# Side-chain edits in a minibinder for an *Adlercreutzia* XRE family transcriptional regulator

The target was an XRE family transcriptional regulator from *Adlercreutzia*.

Target sequence: MPRIGETGEFYRPVIDDAVLAYTAVHRINMDDFARDVMGMAPGTFSAKRRGLREFSLGETAKLARITGFSLDEAVCLGDGGAA

Starting binder sequence: SEEAFRERVRRRFEEAGNLASARVLGRDITLEGLRRLRRLLEDDLEEARRDGSIPPDEVAQKRRGLRAAREVIREAEAA

All structures and outcomes described here are model predictions, untested by experiment.

## 1. A20V+L25I

With A20V+L25I present, the binder's hold on the target was predicted to loosen. In the binder's second helix, Ala20 had grazed target Val14, Ala18 and Phe69, while Leu25 rested against target Ala21. The variant could not be placed reliably on the target. Both new side chains branch close to the backbone, which can hinder helical packing, but neither could be blamed individually. The starting sequence remained the working design.

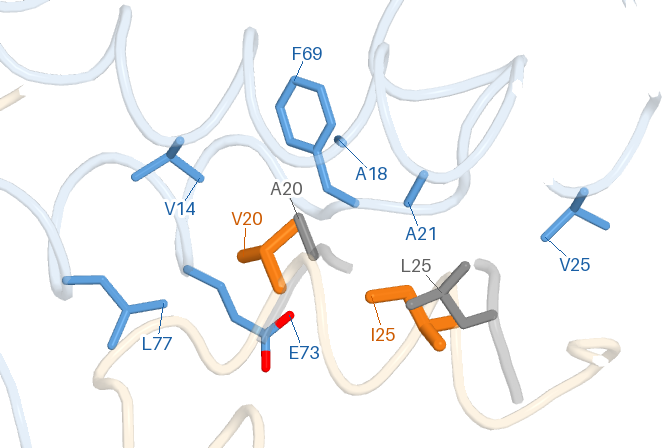
A20V+L25I near target Ala18, Ala21 and Phe69, with old side chains in gray, new ones in orange and target residues in blue. Only one of the repeated predictions is pictured each time, with dashes for its possible hydrogen bonds; the text goes by what most predictions agree on, which may be fewer bonds.

## 2. D28S+G33D

In silico, the affinity of D28S+G33D was on par with that of the working design. Binder loop position 28 only brushed target Val25, whether aspartate or serine. In the third helix, Gly33 had lain near target Ala24, and Asp33 formed a salt bridge with target Arg27. However, binder Glu32 lost its own bridge to that arginine, and binder Arg27 lost a hydrogen bond to the backbone of target Thr67. Gains and losses may have cancelled, and neither edit was kept.

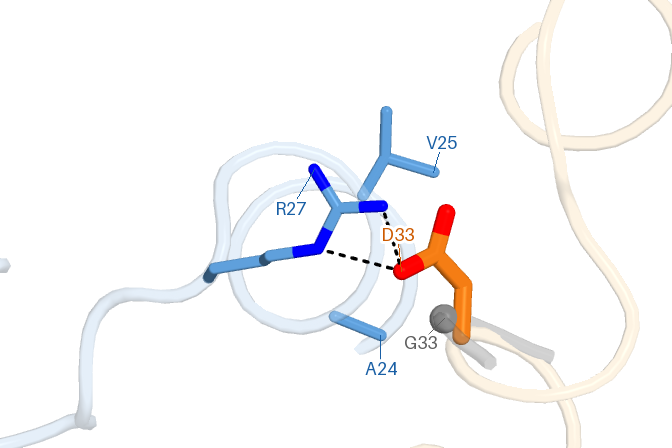
G33D with target Ala24, Val25 and Arg27.

## 3. D28Y+K62W

For D28Y+K62W, the predicted outcome was a large loss of affinity. Binder Asp28 had made little contact, but Lys62, in the fourth helix, had formed a salt bridge with target Asp16. Tryptophan could not supply that charge, and both edits added bulk. No dependable binding arrangement emerged, and the pair was discarded.

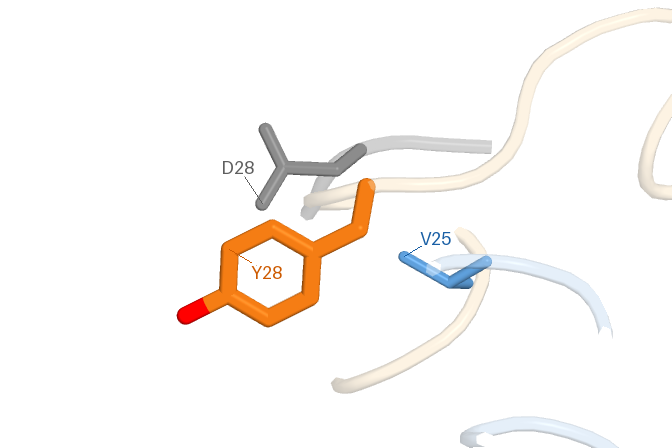
D28Y beside target Val25, with the variant laid onto the earlier design's pose.

## 4. K62Y

Of the working design and the K62Y variant, the better predicted binder was the working design. The variant's placement was uncertain. Tyrosine removed the binder's positive charge near target Arg49, a possible repulsion, but also the charge that paired with target Asp16. The pairing probably mattered more, and Lys62 was retained.

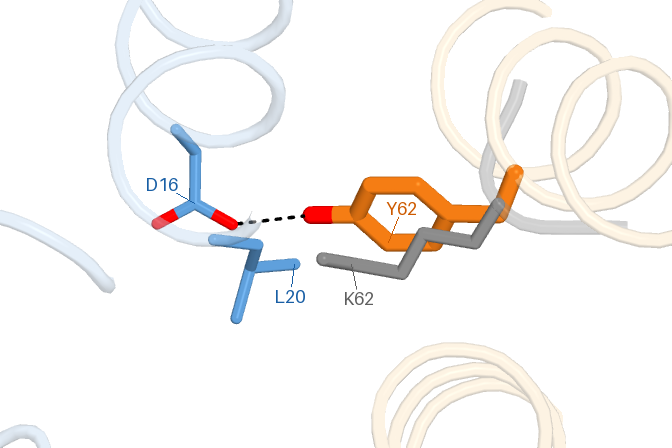
K62Y with target Asp16 and Leu20.

## 5. S21D

The computed effect of S21D on affinity was strongly detrimental. Ser21, in the binder's second helix, had hydrogen-bonded to target Asp17, including its backbone. Aspartate would bring a negative charge against another while removing a hydrogen-bond donor. That explanation remained an inference, since the variant found no credible pose. The edit was rejected.

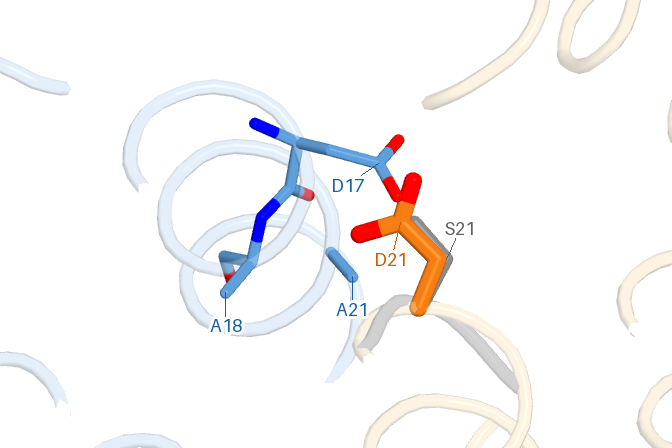
S21D near target Asp17, Ala18 and Ala21, with the variant laid onto the earlier design's pose.

## 6. N18L

With N18L included, the binder was expected to outbind the working design. Asn18, in the loop before the binder's second helix, had scarcely reached target Asp17, whereas leucine lay against it. Binder Ser21 exchanged its bond to the Asp17 backbone for close packing, and binder Arg23 gained a hydrogen bond to the backbone of target Gly68. Although the binder's Arg27 and Glu32 lost their polar links, a snugger fit around target Asp17 may have outweighed this. N18L entered the working design.

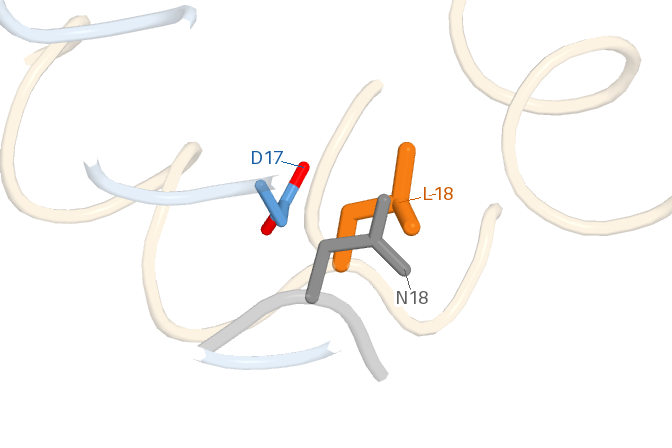
N18L beside target Asp17.

## 7. E32H+L41F

Given E32H+L41F, the binder's modelled grip weakened. Both edits lay in its third helix. His32, like the glutamate before it, hardly touched target Arg27, while Phe41 pressed on target Leu20, which leucine had only skimmed. Some new contacts appeared elsewhere, but binder Leu18 and Ser21 lost interactions with target Asp17, and binder Ala20 left target Ala18. The larger ring may have shifted the binder, though its effect was not isolated. Neither edit was kept.

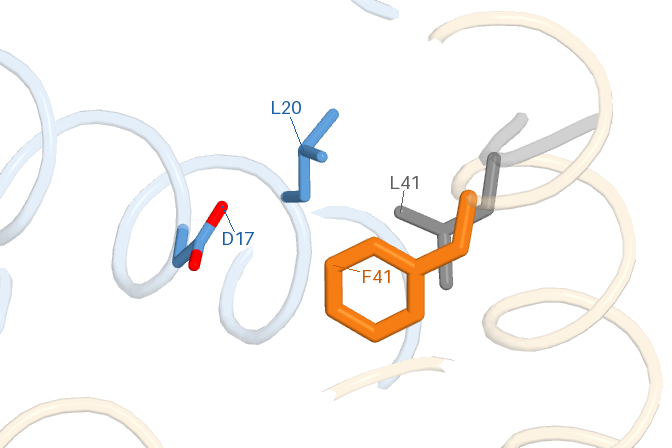
L41F with target Asp17 and Leu20.

## 8. D28S+P55D

The computed affinity of D28S+P55D declined relative to the working design. Binder Ser28 stayed at the margin of target Val25. Pro55, in the loop before the binder's fourth helix, had lightly touched target Arg12, but aspartate made no lasting contact despite its complementary charge. Binder Leu18 and Ala20 also lost their packing. Removing proline may have loosened the loop, although the edited contacts explained little. The pair was dropped.

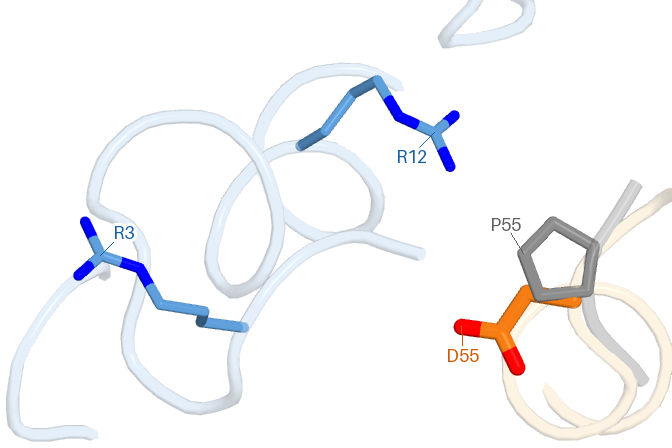
P55D with target Arg3 and Arg12.

## 9. D28Y+S53F

The prediction for D28Y+S53F was a large fall in affinity, with no trustworthy pose. Both edits put aromatic rings into binder loops: Asp28 had merely brushed target Val25, and Ser53 had no persistent partner. The old contacts therefore did not explain the loss. Tyr28 had also featured in trial 3, again with a second edit, so it was suspect but unproven. Both edits were discarded.

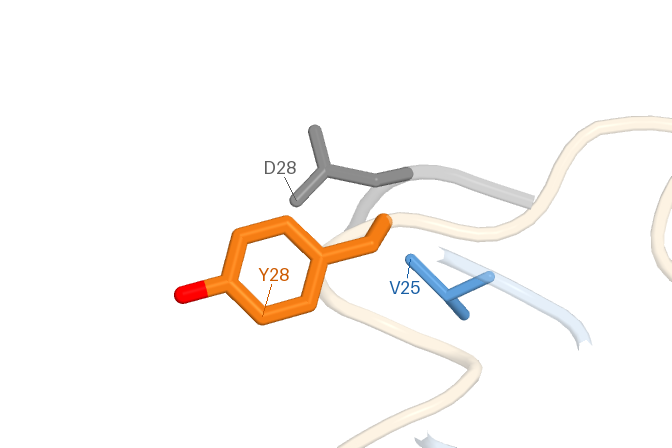
D28Y beside target Val25.

## 10. L41R+K62R

Between the working design and L41R+K62R, the model favored the working design as a binder by a wide margin. Arg41 introduced a charge where binder Leu41 had bordered the nonpolar target Leu20. Arg62 preserved the charge with which binder Lys62 had engaged target Asp16, but carried a larger head group near target Arg49. Either could have interfered, and the variant could not be positioned with confidence. Neither edit was adopted.

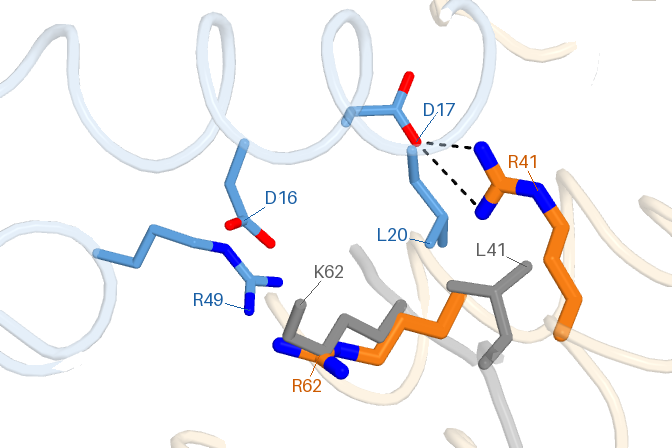
L41R+K62R with target Asp16, Asp17, Leu20 and Arg49.

## 11. E58D

The predicted effect of E58D on affinity was beneficial. In the binder's fourth helix, aspartate preserved the salt bridge that glutamate had made with target Arg12, although it lay near the like-charged target Glu9. Further away, binder Val24 gained contact with target Tyr22. The shorter acid may have maintained the bridge with less flexibility, or let the binder settle more closely. E58D was carried forward.

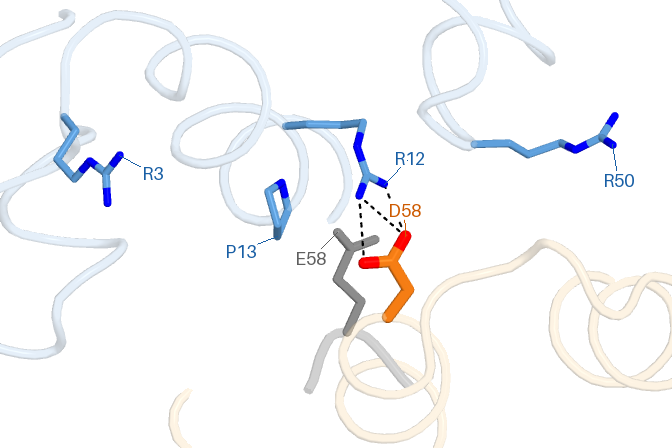
E58D with target Arg3, Arg12, Pro13 and Arg50.

## 12. L19V+Q61R

Carrying L19V+Q61R, the binder was predicted to outperform the working design. Val19, in its second helix, kept leucine's contact with target Leu77. In the fourth helix, Gln61 had rested on target Pro13 and bonded to its backbone, whereas Arg61 formed a salt bridge with target Asp17. Binder Leu18 and Ser21 gave up interactions with that aspartate, and binder Val24 replaced Ala20 against target Ala18. The charge pair was a plausible source of the gain, though this trial could not separate the edits. Both joined the working design.

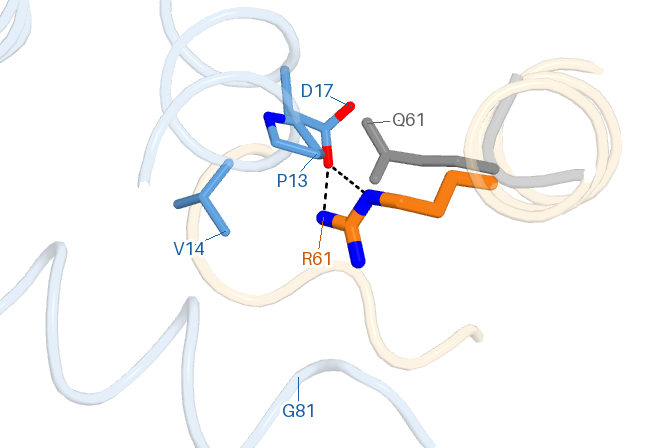
Q61R with target Pro13, Val14, Asp17 and Gly81.

## 13. L25I

With L25I alone, the binder's hold was predicted to slacken. Isoleucine still sat against target Ala21, but the binder's nearby Ile29 lost contact with target Ala24. Branching closer to the backbone may have disturbed the packing between the second helix and the following loop, which would also fit trial 1. Leu25 stayed.

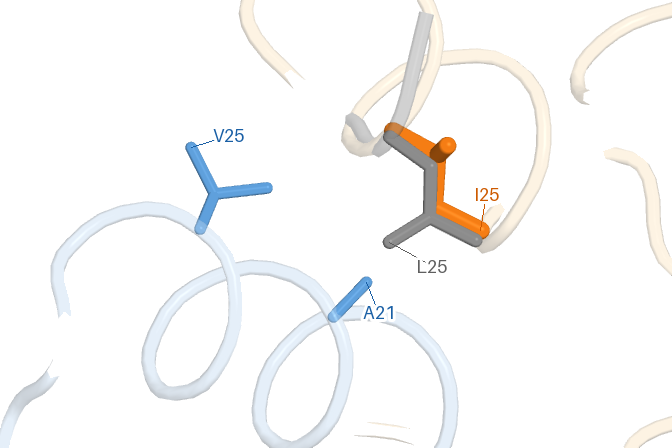
L25I with target Ala21 and Val25.

## 14. D58F

In silico, D58F lowered affinity relative to the working design. Binder Phe58 lay against target Arg49 and Arg50, as aromatic rings often do with arginine, but the bridge to target Arg12 disappeared. Binder Asp51 also lost its bridge to target Arg50, and binder Ile29 parted from target Ala24. This basic patch appeared to prefer an acid, and Asp58 was retained.

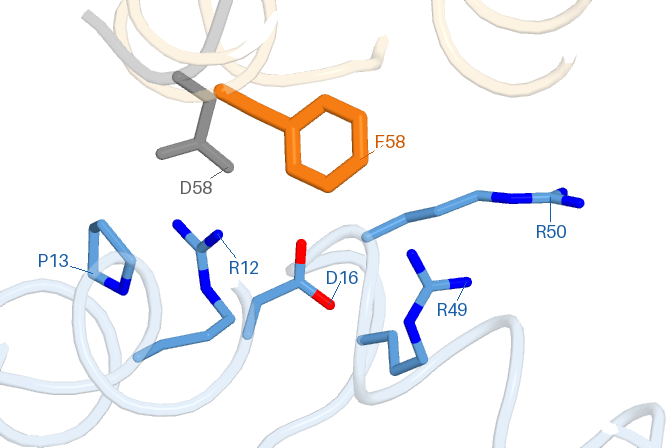
D58F with target Arg12, Arg49 and Arg50.

## 15. R61Q

For the reversion R61Q, the predicted result was a loss of affinity. Binder Gln61 returned to target Pro13, and the earlier contacts of binder Leu18, Ala20 and Ser21 reappeared. Lost in exchange were the salt bridge to target Asp17 and the packing of binder Val24 and Glu47 against target Ala18 and Arg50, respectively. Because Val19 remained in the binder, this comparison isolated a benefit from Arg61, which was kept.

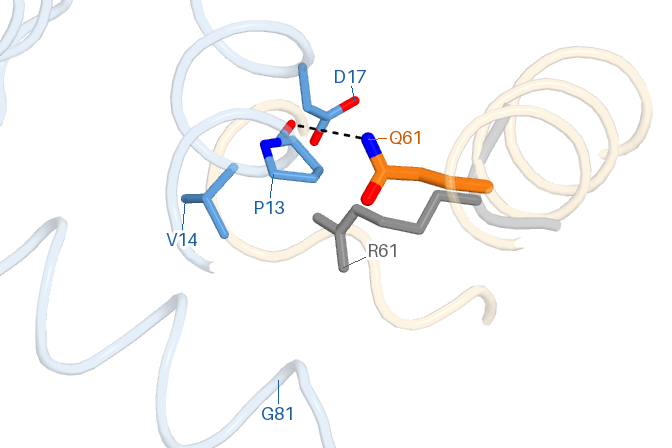
R61Q with target Pro13, Val14, Asp17 and Gly81.

## 16. V19P+S21L

Of the working design and V19P+S21L, the former was by far the better predicted binder. Binder Pro19 kept only a faint contact with target Leu77. Binder Leu21 pressed against target Asp17 and Ala21, which serine by then only grazed, and binder Asp28 moved onto target Val25. Meanwhile, binder Val24 lost target Ala18 and Tyr22. Proline may have distorted the second helix, or leucine may have wedged it away from the target. Both edits were rejected.

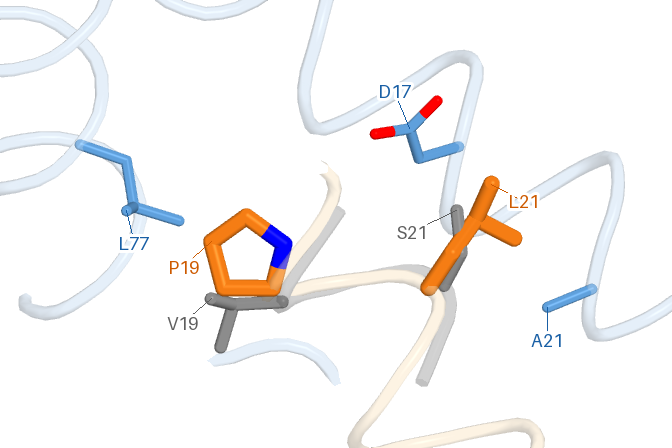
V19P+S21L with target Asp17, Ala21 and Leu77.

## 17. L37E+R64Q

The modelled effect of L37E+R64Q on affinity was severely unfavorable, and no reliable complex was obtained. Leu37, in the binder's third helix, had lain against target Leu20, whereas Arg64, in the fourth, had no stable partner. Placing glutamate on a nonpolar surface was the likelier cause, though it was not tested alone. The working design was unchanged.

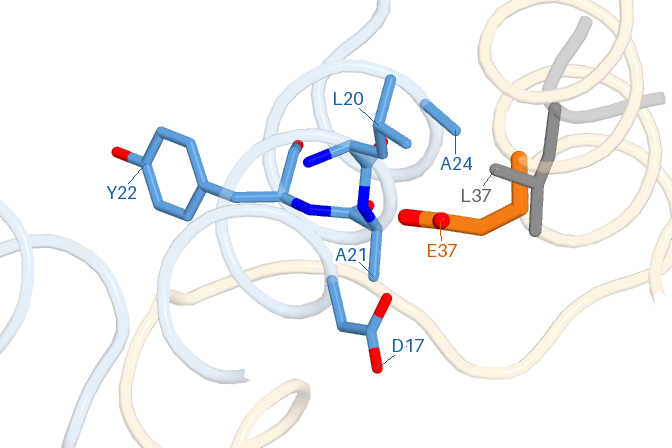
L37E near target Leu20, Ala21 and Ala24, with the variant laid onto the earlier design's pose.

## 18. G33D

With G33D included, the binder was expected to underperform the working design. As in trial 2, binder Asp33 paired with target Arg27, and here it also met target Val25. Binder Arg36 gained a hydrogen bond to the backbone of target Ala24 but came near the like-charged target Arg27, while binder Ile29 lost its contact with Ala24. The new bridge apparently failed to repay this rearrangement, and Gly33 remained.

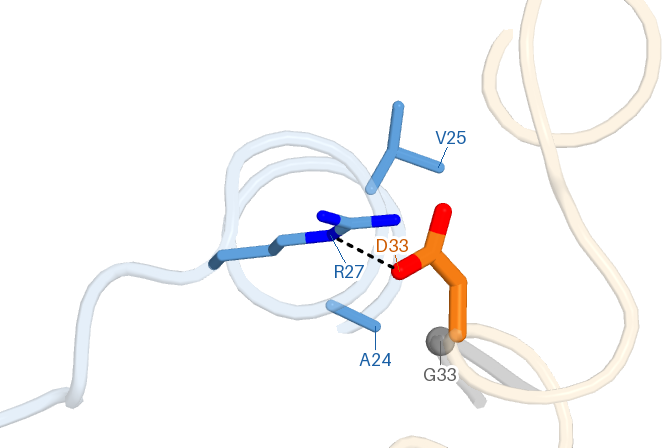
G33D with target Ala24, Val25 and Arg27.

## 19. R61L

With R61L present, the binder's predicted hold loosened sharply. Binder Leu61 settled on target Pro13 and could not pair with target Asp17. Binder Ser21, Val24 and Leu41 made new contacts, but packing against target Ala18, Ala24 and Arg50 was lost. Together with R61Q, this suggested that the position needed a positive charge able to reach target Asp17. Arg61 was retained.

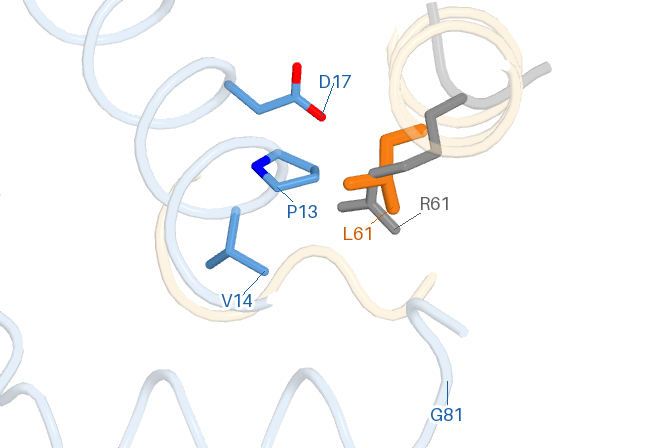
R61L with target Pro13, Val14, Asp17 and Gly81.

## The final design and what the target favors

The best design carried N18L+L19V+E58D+Q61R. It was predicted to bind far better than the starting design, with a confidently modelled interface.

Final binder sequence: SEEAFRERVRRRFEEAGLVASARVLGRDITLEGLRRLRRLLEDDLEEARRDGSIPPDDVARKRRGLRAAREVIREAEAA

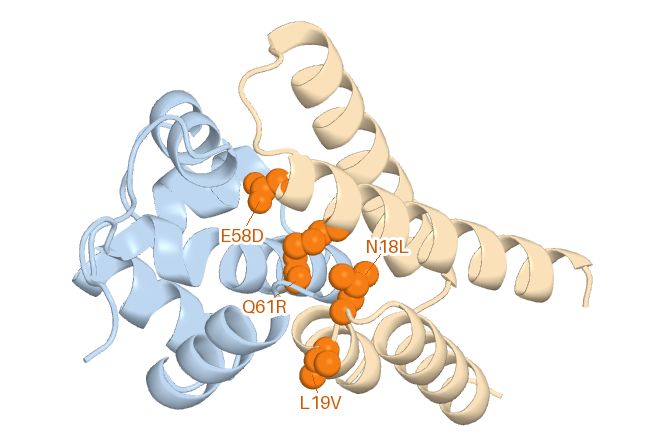
The whole final complex, with the target in pale blue, the binder in pale orange and side chains that differ from the start as orange spheres.

The predictions favored a nonpolar core of modest side chains. The binder's Val24 met target Ala18, Ala21, Tyr22 and Phe69, its Leu25 covered Ala21, and its Leu37 and Leu40 covered Leu20. Binder Val19, Ala20 and Ile29 extended this surface to target Leu77, Phe69 and Ala24, respectively. Leucine was preferred to isoleucine at binder position 25, and to asparagine at 18, although the contact Leu18 first made did not persist.

Around that core, the predictions favored complementary charges. The best supported were the binder's Arg61 opposite target Asp17, its Lys62 opposite Asp16, and a short acid at its position 58 opposite Arg12. Binder Arg23 also paired with target Glu73, Asp44 with Arg49, and Glu47 and Asp51 with Arg50, though these positions were never edited.

The predictions argued against an acid at binder position 21 or 33, and against uncharged replacements at 58, 61 or 62. Paired edits suggested, less firmly, avoiding charges beside target Leu20, aromatic rings in the binder's loops, and proline at its position 19 or bulk at 21. A new contact was often not enough when it came at the expense of existing packing or charge pairs.